Designing a minibinder for zinc finger and BTB domain-containing protein 4-like

The target was zinc finger and BTB domain-containing protein 4-like from Neognathae, possibly just one domain of it.

Target sequence: MAPVVEVSDAGHCRSLLVELNEQRLRGQFCDVTIIAEDTKFRAHKNVLAASSPFFKQALAEEPTCPTPAQVLELPGVQAGVFSDVLNFIYNSRLAVPSQAAARELGAVGRRLGISCLQGLEVGTPKEMNGSWTPPRDGGSPLTRRPG

Starting binder: QAAGPGSSAERIRRYQIANSTRSIRALEAELRELDAAGDDSAAVRREIADLRHYRSVFRRDLRILQ

Co-folded model of the target and the binder:
């Protein structure tokens, strides 16, 4: 039997992420602090865990004391790189400014298990024969596309 | 104020401004391609306007945090 009424919203996922990102930037409902270098980033454990097997594993344990927030350090991760990773997690988009940035983001993406980022600077682009060519302008900076 | 100079809140705002600027530049390149092709560009223009607004908010917040 078909449902009586079906309701859908094609923009729901985007709207939800926009609101979650606003809350992150205001520190609202944040239950974890991630430290990269000297910078403390507030975030939501469930969003991080849903995006990253590393965070799912690392944040699964309840704190052993009655503090209100868990703290996790990420040694060896530059603050600017982690900021870009968080922006990707919360916006599904990231403008990558250089080959060097792509390499650093790829390394962090592999460490955190964030699938879209894992391939950055790991393989040789097929159309390049071992040489890097900038992605085509006019598209999402996150993607490299032929033509 | 919740944060002082050189705080995490200040550094995060600087990162957000930089990220927004990169995203705007990428979208402006896409806009040029759409306009040259005669394709509909209204959604891209709206996204650029939204990002410029958010960037202005981050800039204001940074000035307050100084």
């Amino acid at each position: 039997m078909a449902p009586v009424v079906e309701v859908s919203d094609a923009g729901h996922c985007r709207s939800l992420l926009v609101e979650l990102n606003e809350q992150r930037l205001r520190g609202q409902f944040c239950d974890v602090t991630i430290i990269a270098e000297d910078t403390k980033f507030r975030a939501h454990k469930n969003v991080l865990a849903a995006s990253s097997p590393f965070f799912k594993q690392a944040l699964a344990e309840e704190p052993t004391c009655p503090t209100p927030a868990q703290v996790l350090e990420l040694p060896g991760v530059q603050a600017g790189v982690f900021s870009d990773v968080l922006n990707f997690i919360y916006n599904s988009r990231l403008a990558v400014p250089s080959q060097a940035a792509a390499r650093e983001l790829g390394a962090v993406g592999r460490r955190l298990g964030i699938s879209c980022l894992q391939g950055l600077e790991v393989g040789t682009p097929k159309e390049m024969n071992g040489s890097w060519t900038p992605p085509r302008d006019g598209g999402s900076p996150l993607t490299r596309r032929p033509g | 104020q919740a944060a002082g100079p050189g705080s995490s809140a200040e550094r995060i705002r600087r990162y957000q401004i930089a990220n927004s600027t990169r995203s705007i530049r990428a979208l402006e390149a896409e806009l040029r391609e759409l306009d040259a092709a005669g394709d509909d560009s209204a959604a891209v223009r709206r996204e650029i306007a939204d990002l410029r607004h958010y960037r202005s908010v981050f800039r204001r917040d940074l000035r307050i945090l100084q």

All structures and effects on binding were computed, and none was tested by experiment.

1. The mutant with Y54V and F58M had increased predicted affinity and replaced the starting binder as the parent sequence. Both changes were in helix 2. Y54 had grazed target V18 and E22, whereas valine grazed L25, and methionine kept phenylalanine's packing against L25. Elsewhere, binder R13 and N19 gained hydrogen bonds to the target's L25 backbone and D84, respectively. Neither change could be credited alone.

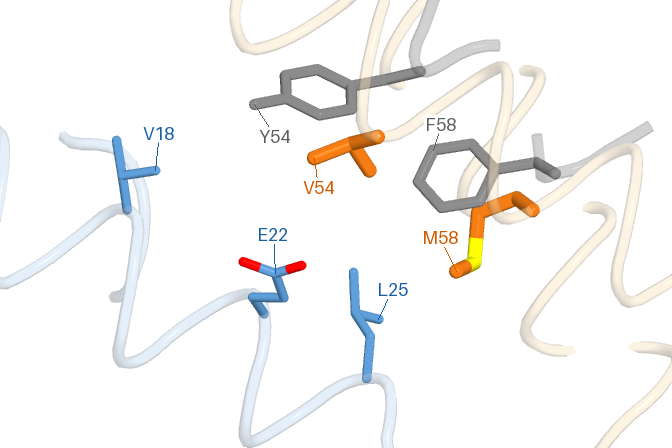
Y54V and F58M near target V18, E22 and L25, with old side chains gray, new ones orange and target residues blue. Dashes in these pictures mark polar contacts in a single prediction; the text goes by what most predictions agree on, which may be fewer bonds.

2. Adding V54Y was predicted to make binding much weaker, so the parent sequence stayed. Valine had only brushed target L25, yet with tyrosine the binder could not be placed reliably. The ring may have fitted poorly among these particular neighbors, but no contacts were available to show why.

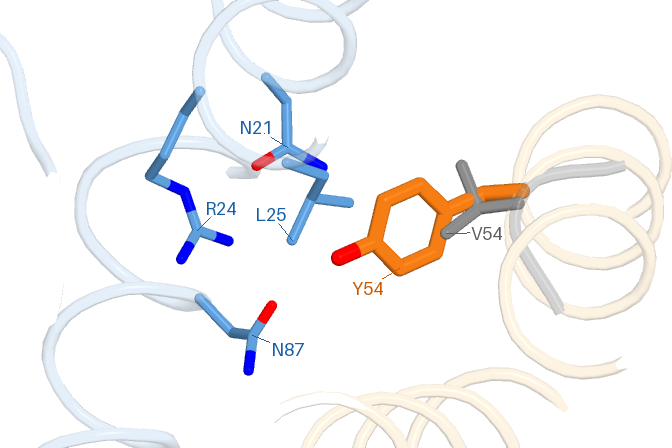
V54Y overlaid on the earlier pose, with target N21, R24, L25 and N87.

3. The mutant with I48K, H53W and V54Y seemed, in the prediction, to bind more strongly and became the parent sequence. The pose shifted. H53 had grazed target E22, whereas W53 packed against R14 and V18, and Y54 now lay against target R93. Aromatic faces suit arginine's flat guanidinium group. Binder V57 and M58 gained packing on target V18 and N91, respectively, while position 48 made no lasting contact. Tyrosine's acceptability at 54 evidently depended on the accompanying changes.

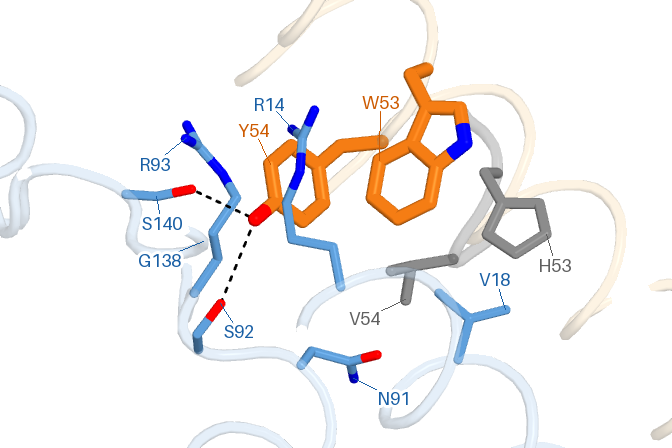
V54Y and H53W near target R14, V18 and R93, with the old binder overlaid on the new pose.

4. With E47Y and D50W introduced, predicted affinity fell sharply, and both were dropped. In helix 2, D50 had formed a salt bridge with target R14. Tryptophan packed against R14 and R93 but could not pair with their charges, a plausible cost. Position 47 made no steady contact either way, and binder M58 lost its packing on target N91.

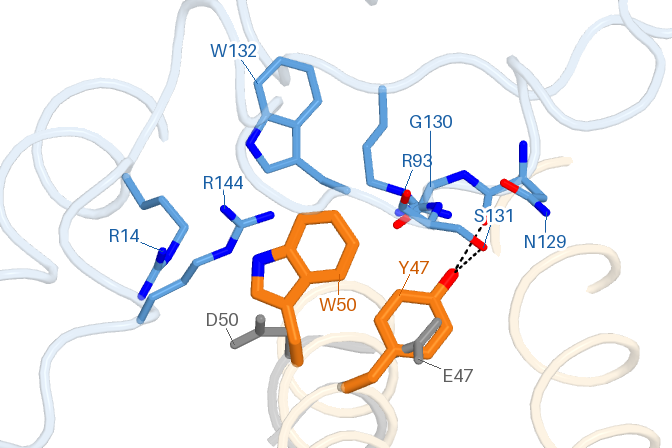
D50W and E47Y with target R14 and R93.

5. The Y15I mutant had greatly decreased predicted affinity and was discarded. Y15, in helix 1, had packed against target A79, G80 and S83, which isoleucine hardly reached. Those small residues probably left a surface that a broad ring covered well. Binder S8 and R11 also lost contacts with target K40 and D38, respectively.

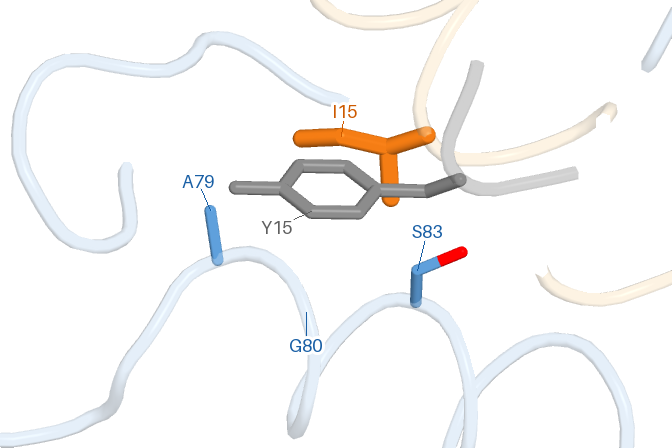
Y15I beside target A79, G80 and S83.

6. Adding L27Q and M58H was expected to leave binding about the same, and the parent sequence was retained. Position 27, in helix 1, only skimmed target R93 with either side chain. Histidine gave up methionine's packing on target N91, suggesting that this contact mattered little, unless the changes offset each other.

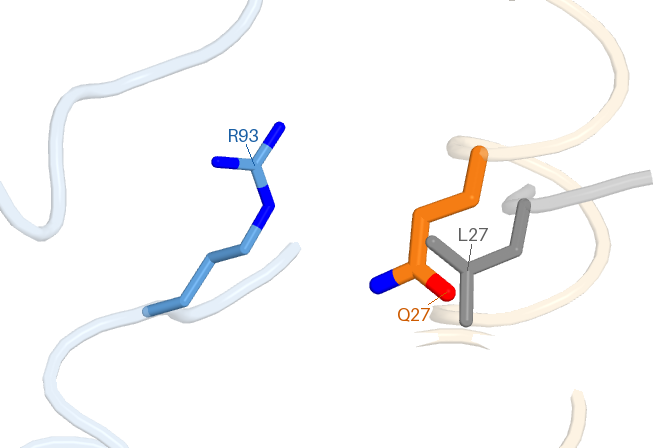
L27Q beside target R93.

7. The mutant with Y15T, R60K and D61Q appeared, by prediction, to bind far less strongly and was set aside. In helix 2, K60 kept the salt bridge to target E22, and Q61 kept the contacts with target N21 and L25. Threonine, however, barely reached target G80 and S83, and binder S8 and R11 lost their backbone hydrogen bonds to the target. The resemblance to Y15I made position 15 the likeliest cause.

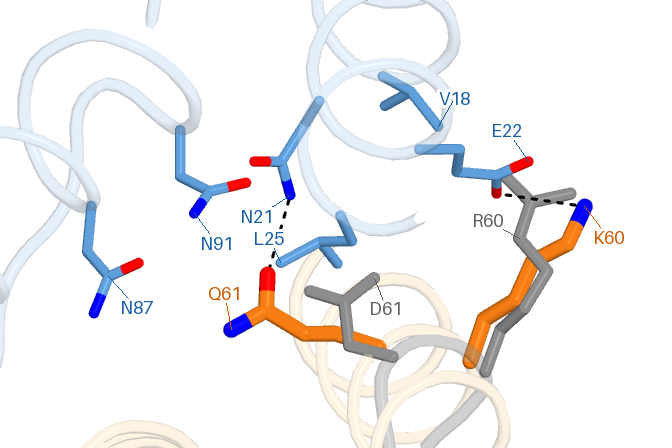
D61Q and R60K with target N21, E22 and L25.

8. With S8V, E30R and D50E introduced, computed affinity fell steeply, so none was kept. S8, early in helix 1, had packed on target T39 and K40 and hydrogen-bonded to the K40 backbone. Valine, lacking a hydroxyl, held none of this. E30R broke a salt bridge by putting a like charge near target R93, and E50 only grazed target R14 despite keeping aspartate's charge. Any of these losses could have contributed.

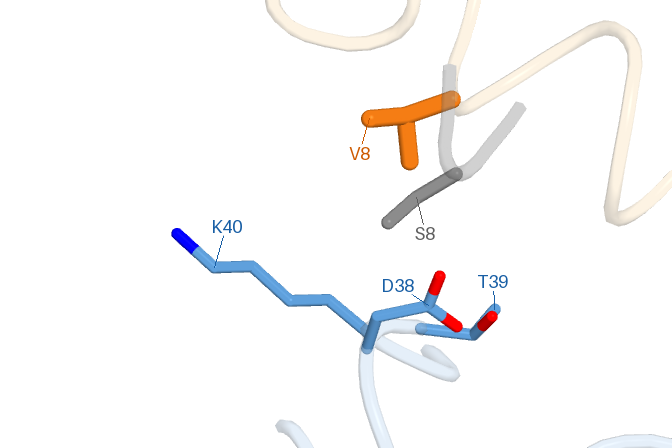
S8V beside target D38, T39 and K40.

9. The Q16D mutant showed increased predicted affinity and became the parent sequence. Glutamine, in helix 1, had packed on target L25. Aspartate kept that packing and added a salt bridge to target R24 and a hydrogen bond to N87. This change came alone, so the gain belonged to it, probably because a short carboxylate suited both polar partners.

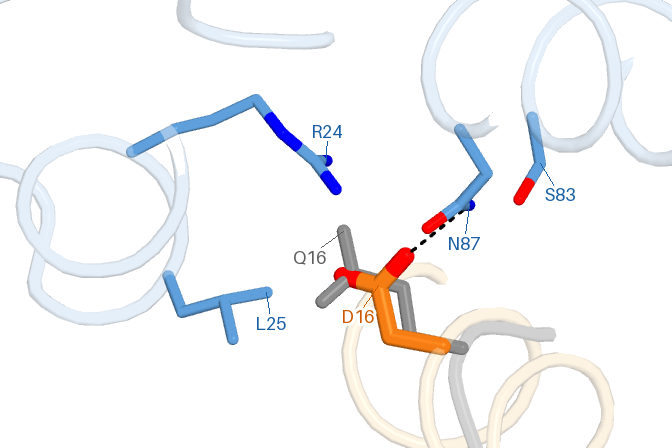
Q16D with target R24, L25, S83 and N87.

10. Adding D16L, S23D and E47K was predicted to weaken binding greatly, and the parent sequence stood. Leucine still packed on target L25 but could not bond with R24 or N87. D23, also in helix 1, gained a hydrogen bond to the target's A95 backbone, while position 47 remained without a steady partner. Losing aspartate's polar contacts probably outweighed the gains.

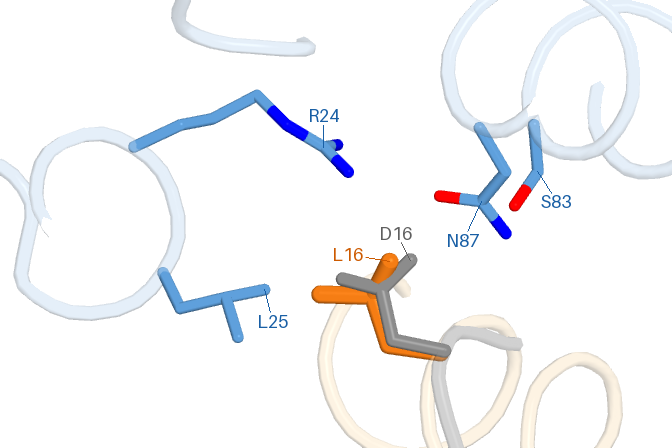
D16L with target R24, L25, S83 and N87.

11. The mutant with R11K, D16Q and Y54F seemed to bind less strongly in the prediction and was not kept. Lysine traded arginine's hydrogen bonds to target T39 and the D38 backbone for a salt bridge with D38. Q16 lost the bridge to target R24, while F54 packed on target N91 as well as R93. Undoing Q16D could have explained the decline by itself.

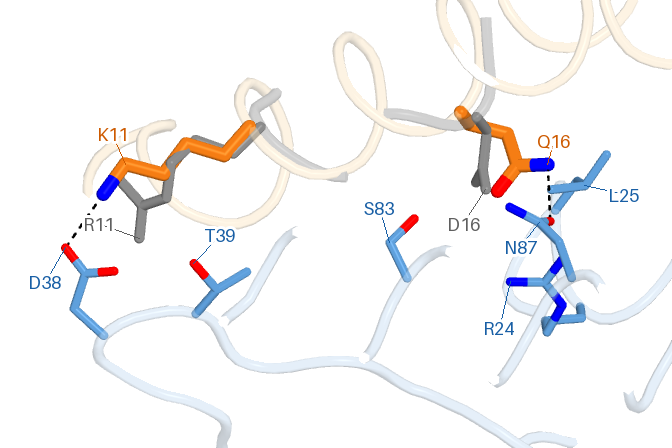
D16Q and R11K with target R24, D38, T39 and N87.

12. With Y15M, D16Q and D61R introduced, modeled affinity fell heavily, and the mutant was dropped. Methionine preserved the packing on target A79, G80 and S83, and R61 kept target L25 while hydrogen-bonding to N91. Q16 again lacked the bridge to target R24, and binder I64 lost its packing on target E22 and R26. The contacts did not fully explain so large a drop.

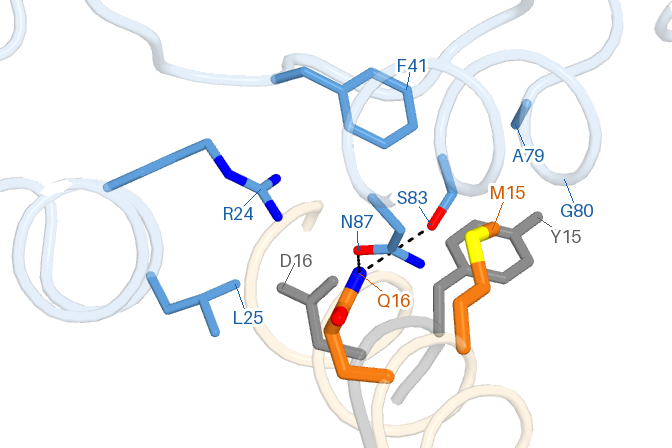
Y15M and D16Q with target R24, A79, G80 and S83.

13. The R22Y mutant had much lower predicted affinity and was discarded. Binder R22, in helix 1, had formed a salt bridge with target D84, hydrogen-bonded to the A95 backbone and packed on A95 and P97. Tyrosine kept only the A95 packing, presumably because it could not match arginine's charge and flexible reach.

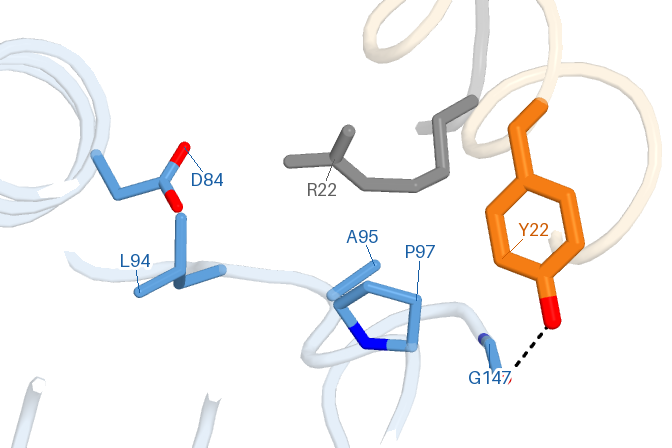
R22Y with target D84, A95 and P97.

14. Adding R22M was expected to make binding far weaker, so arginine stayed. Methionine preserved the packing on target A95 and P97 but neither polar bond. The pose shifted, with binder Y15 meeting target D84 while S8 and R11 lost their backbone hydrogen bonds to the target. A long nonpolar chain was apparently not enough here.

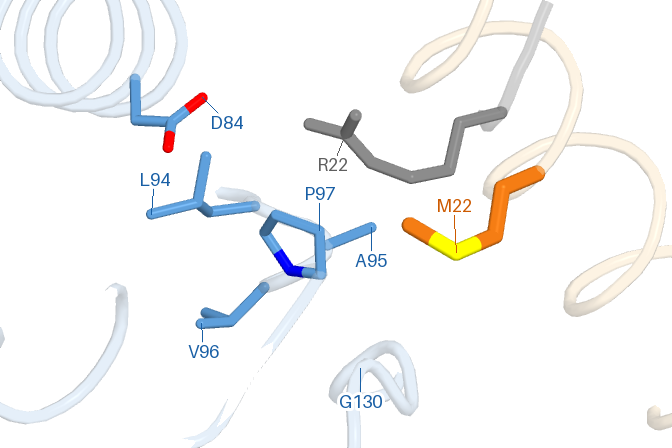
R22M with target D84, A95 and P97.

15. The mutant with R22M and L65A appeared, as computed, to bind much less strongly and was set aside. No reliable pose emerged, so its contacts could not be read. L65, at the end of helix 2, had only brushed target L25, whereas R22M had already been costly alone, making it the likelier cause.

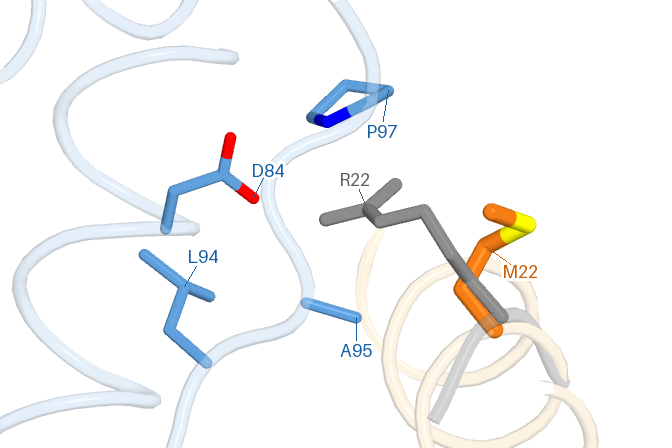
R22M overlaid on the earlier pose, with target D84, A95 and P97.

16. With R22W, Y54F and L65V introduced, predicted affinity fell markedly, and none was retained. Tryptophan kept only the packing on target P97, and binder D16 lost its bridge to target R24. F54 still lay against target R93, and V65 packed on target L25. As before, removing arginine's polar bonds was the probable problem.

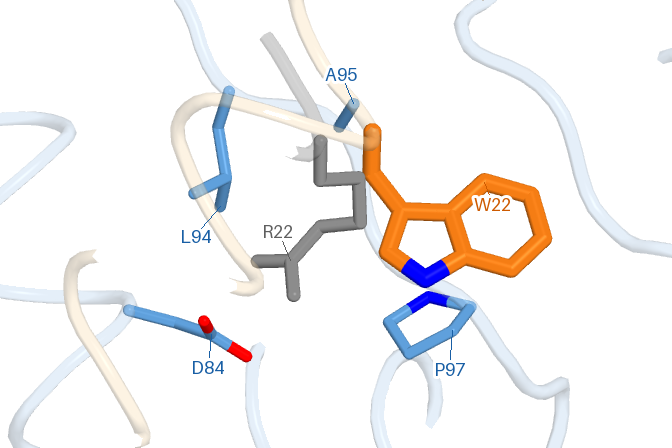
R22W with target D84, A95 and P97.

17. The mutant with I12D, D16Q and W53H had strongly decreased predicted affinity and was dropped. I12, in helix 1, had packed on target T39 and F41, whereas aspartate kept only F41, a poor partner for a charge. Q16 lost the bonds to target R24 and N87, and the smaller H53 retained target R14 but lost V18. The cost could not be divided among them.

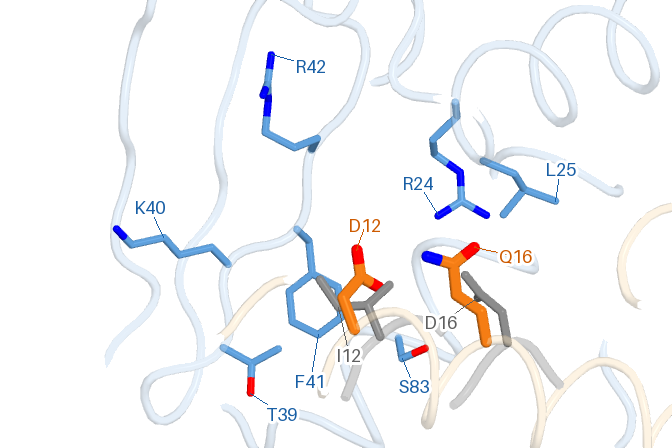
D16Q and I12D with target R24, L25, T39 and F41.

The best design overall was mutant 9, which carried Q16D, I48K, H53W and F58M, with Y54 restored. It was predicted to bind far better than the starting binder, with a confidently modeled interface.

Final binder: QAAGPGSSAERIRRYDIANSTRSIRALEAELRELDAAGDDSAAVRREKADLRWYRSVMRRDLRILQ

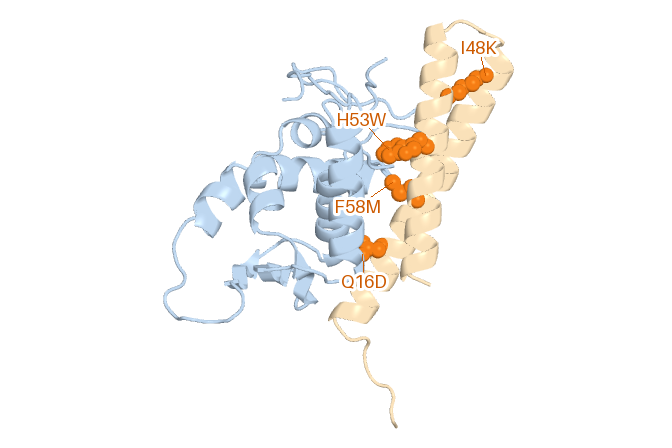
The final complex, with the target pale blue, the binder pale orange and side chains differing from the start as orange spheres.

The predictions most clearly favored three residues in binder helix 1: a broad tyrosine at 15 over target A79, G80 and S83, aspartate at 16 for target R24 and N87, and arginine at 22 for target D84 and the A95 backbone. Evidence from combined changes also favored keeping serine at 8, arginine at 11 and a hydrophobic residue at 12 along target residues 38 to 41. On the same weaker evidence, target R14 and R93 suited both acidic partners (binder D50 and E30) and aromatic ones (binder W53 and Y54), although Y54 depended on its context. The predictions argued against small branched residues at 15, neutral replacements at 16 or 22, and trading salt bridges for packing alone.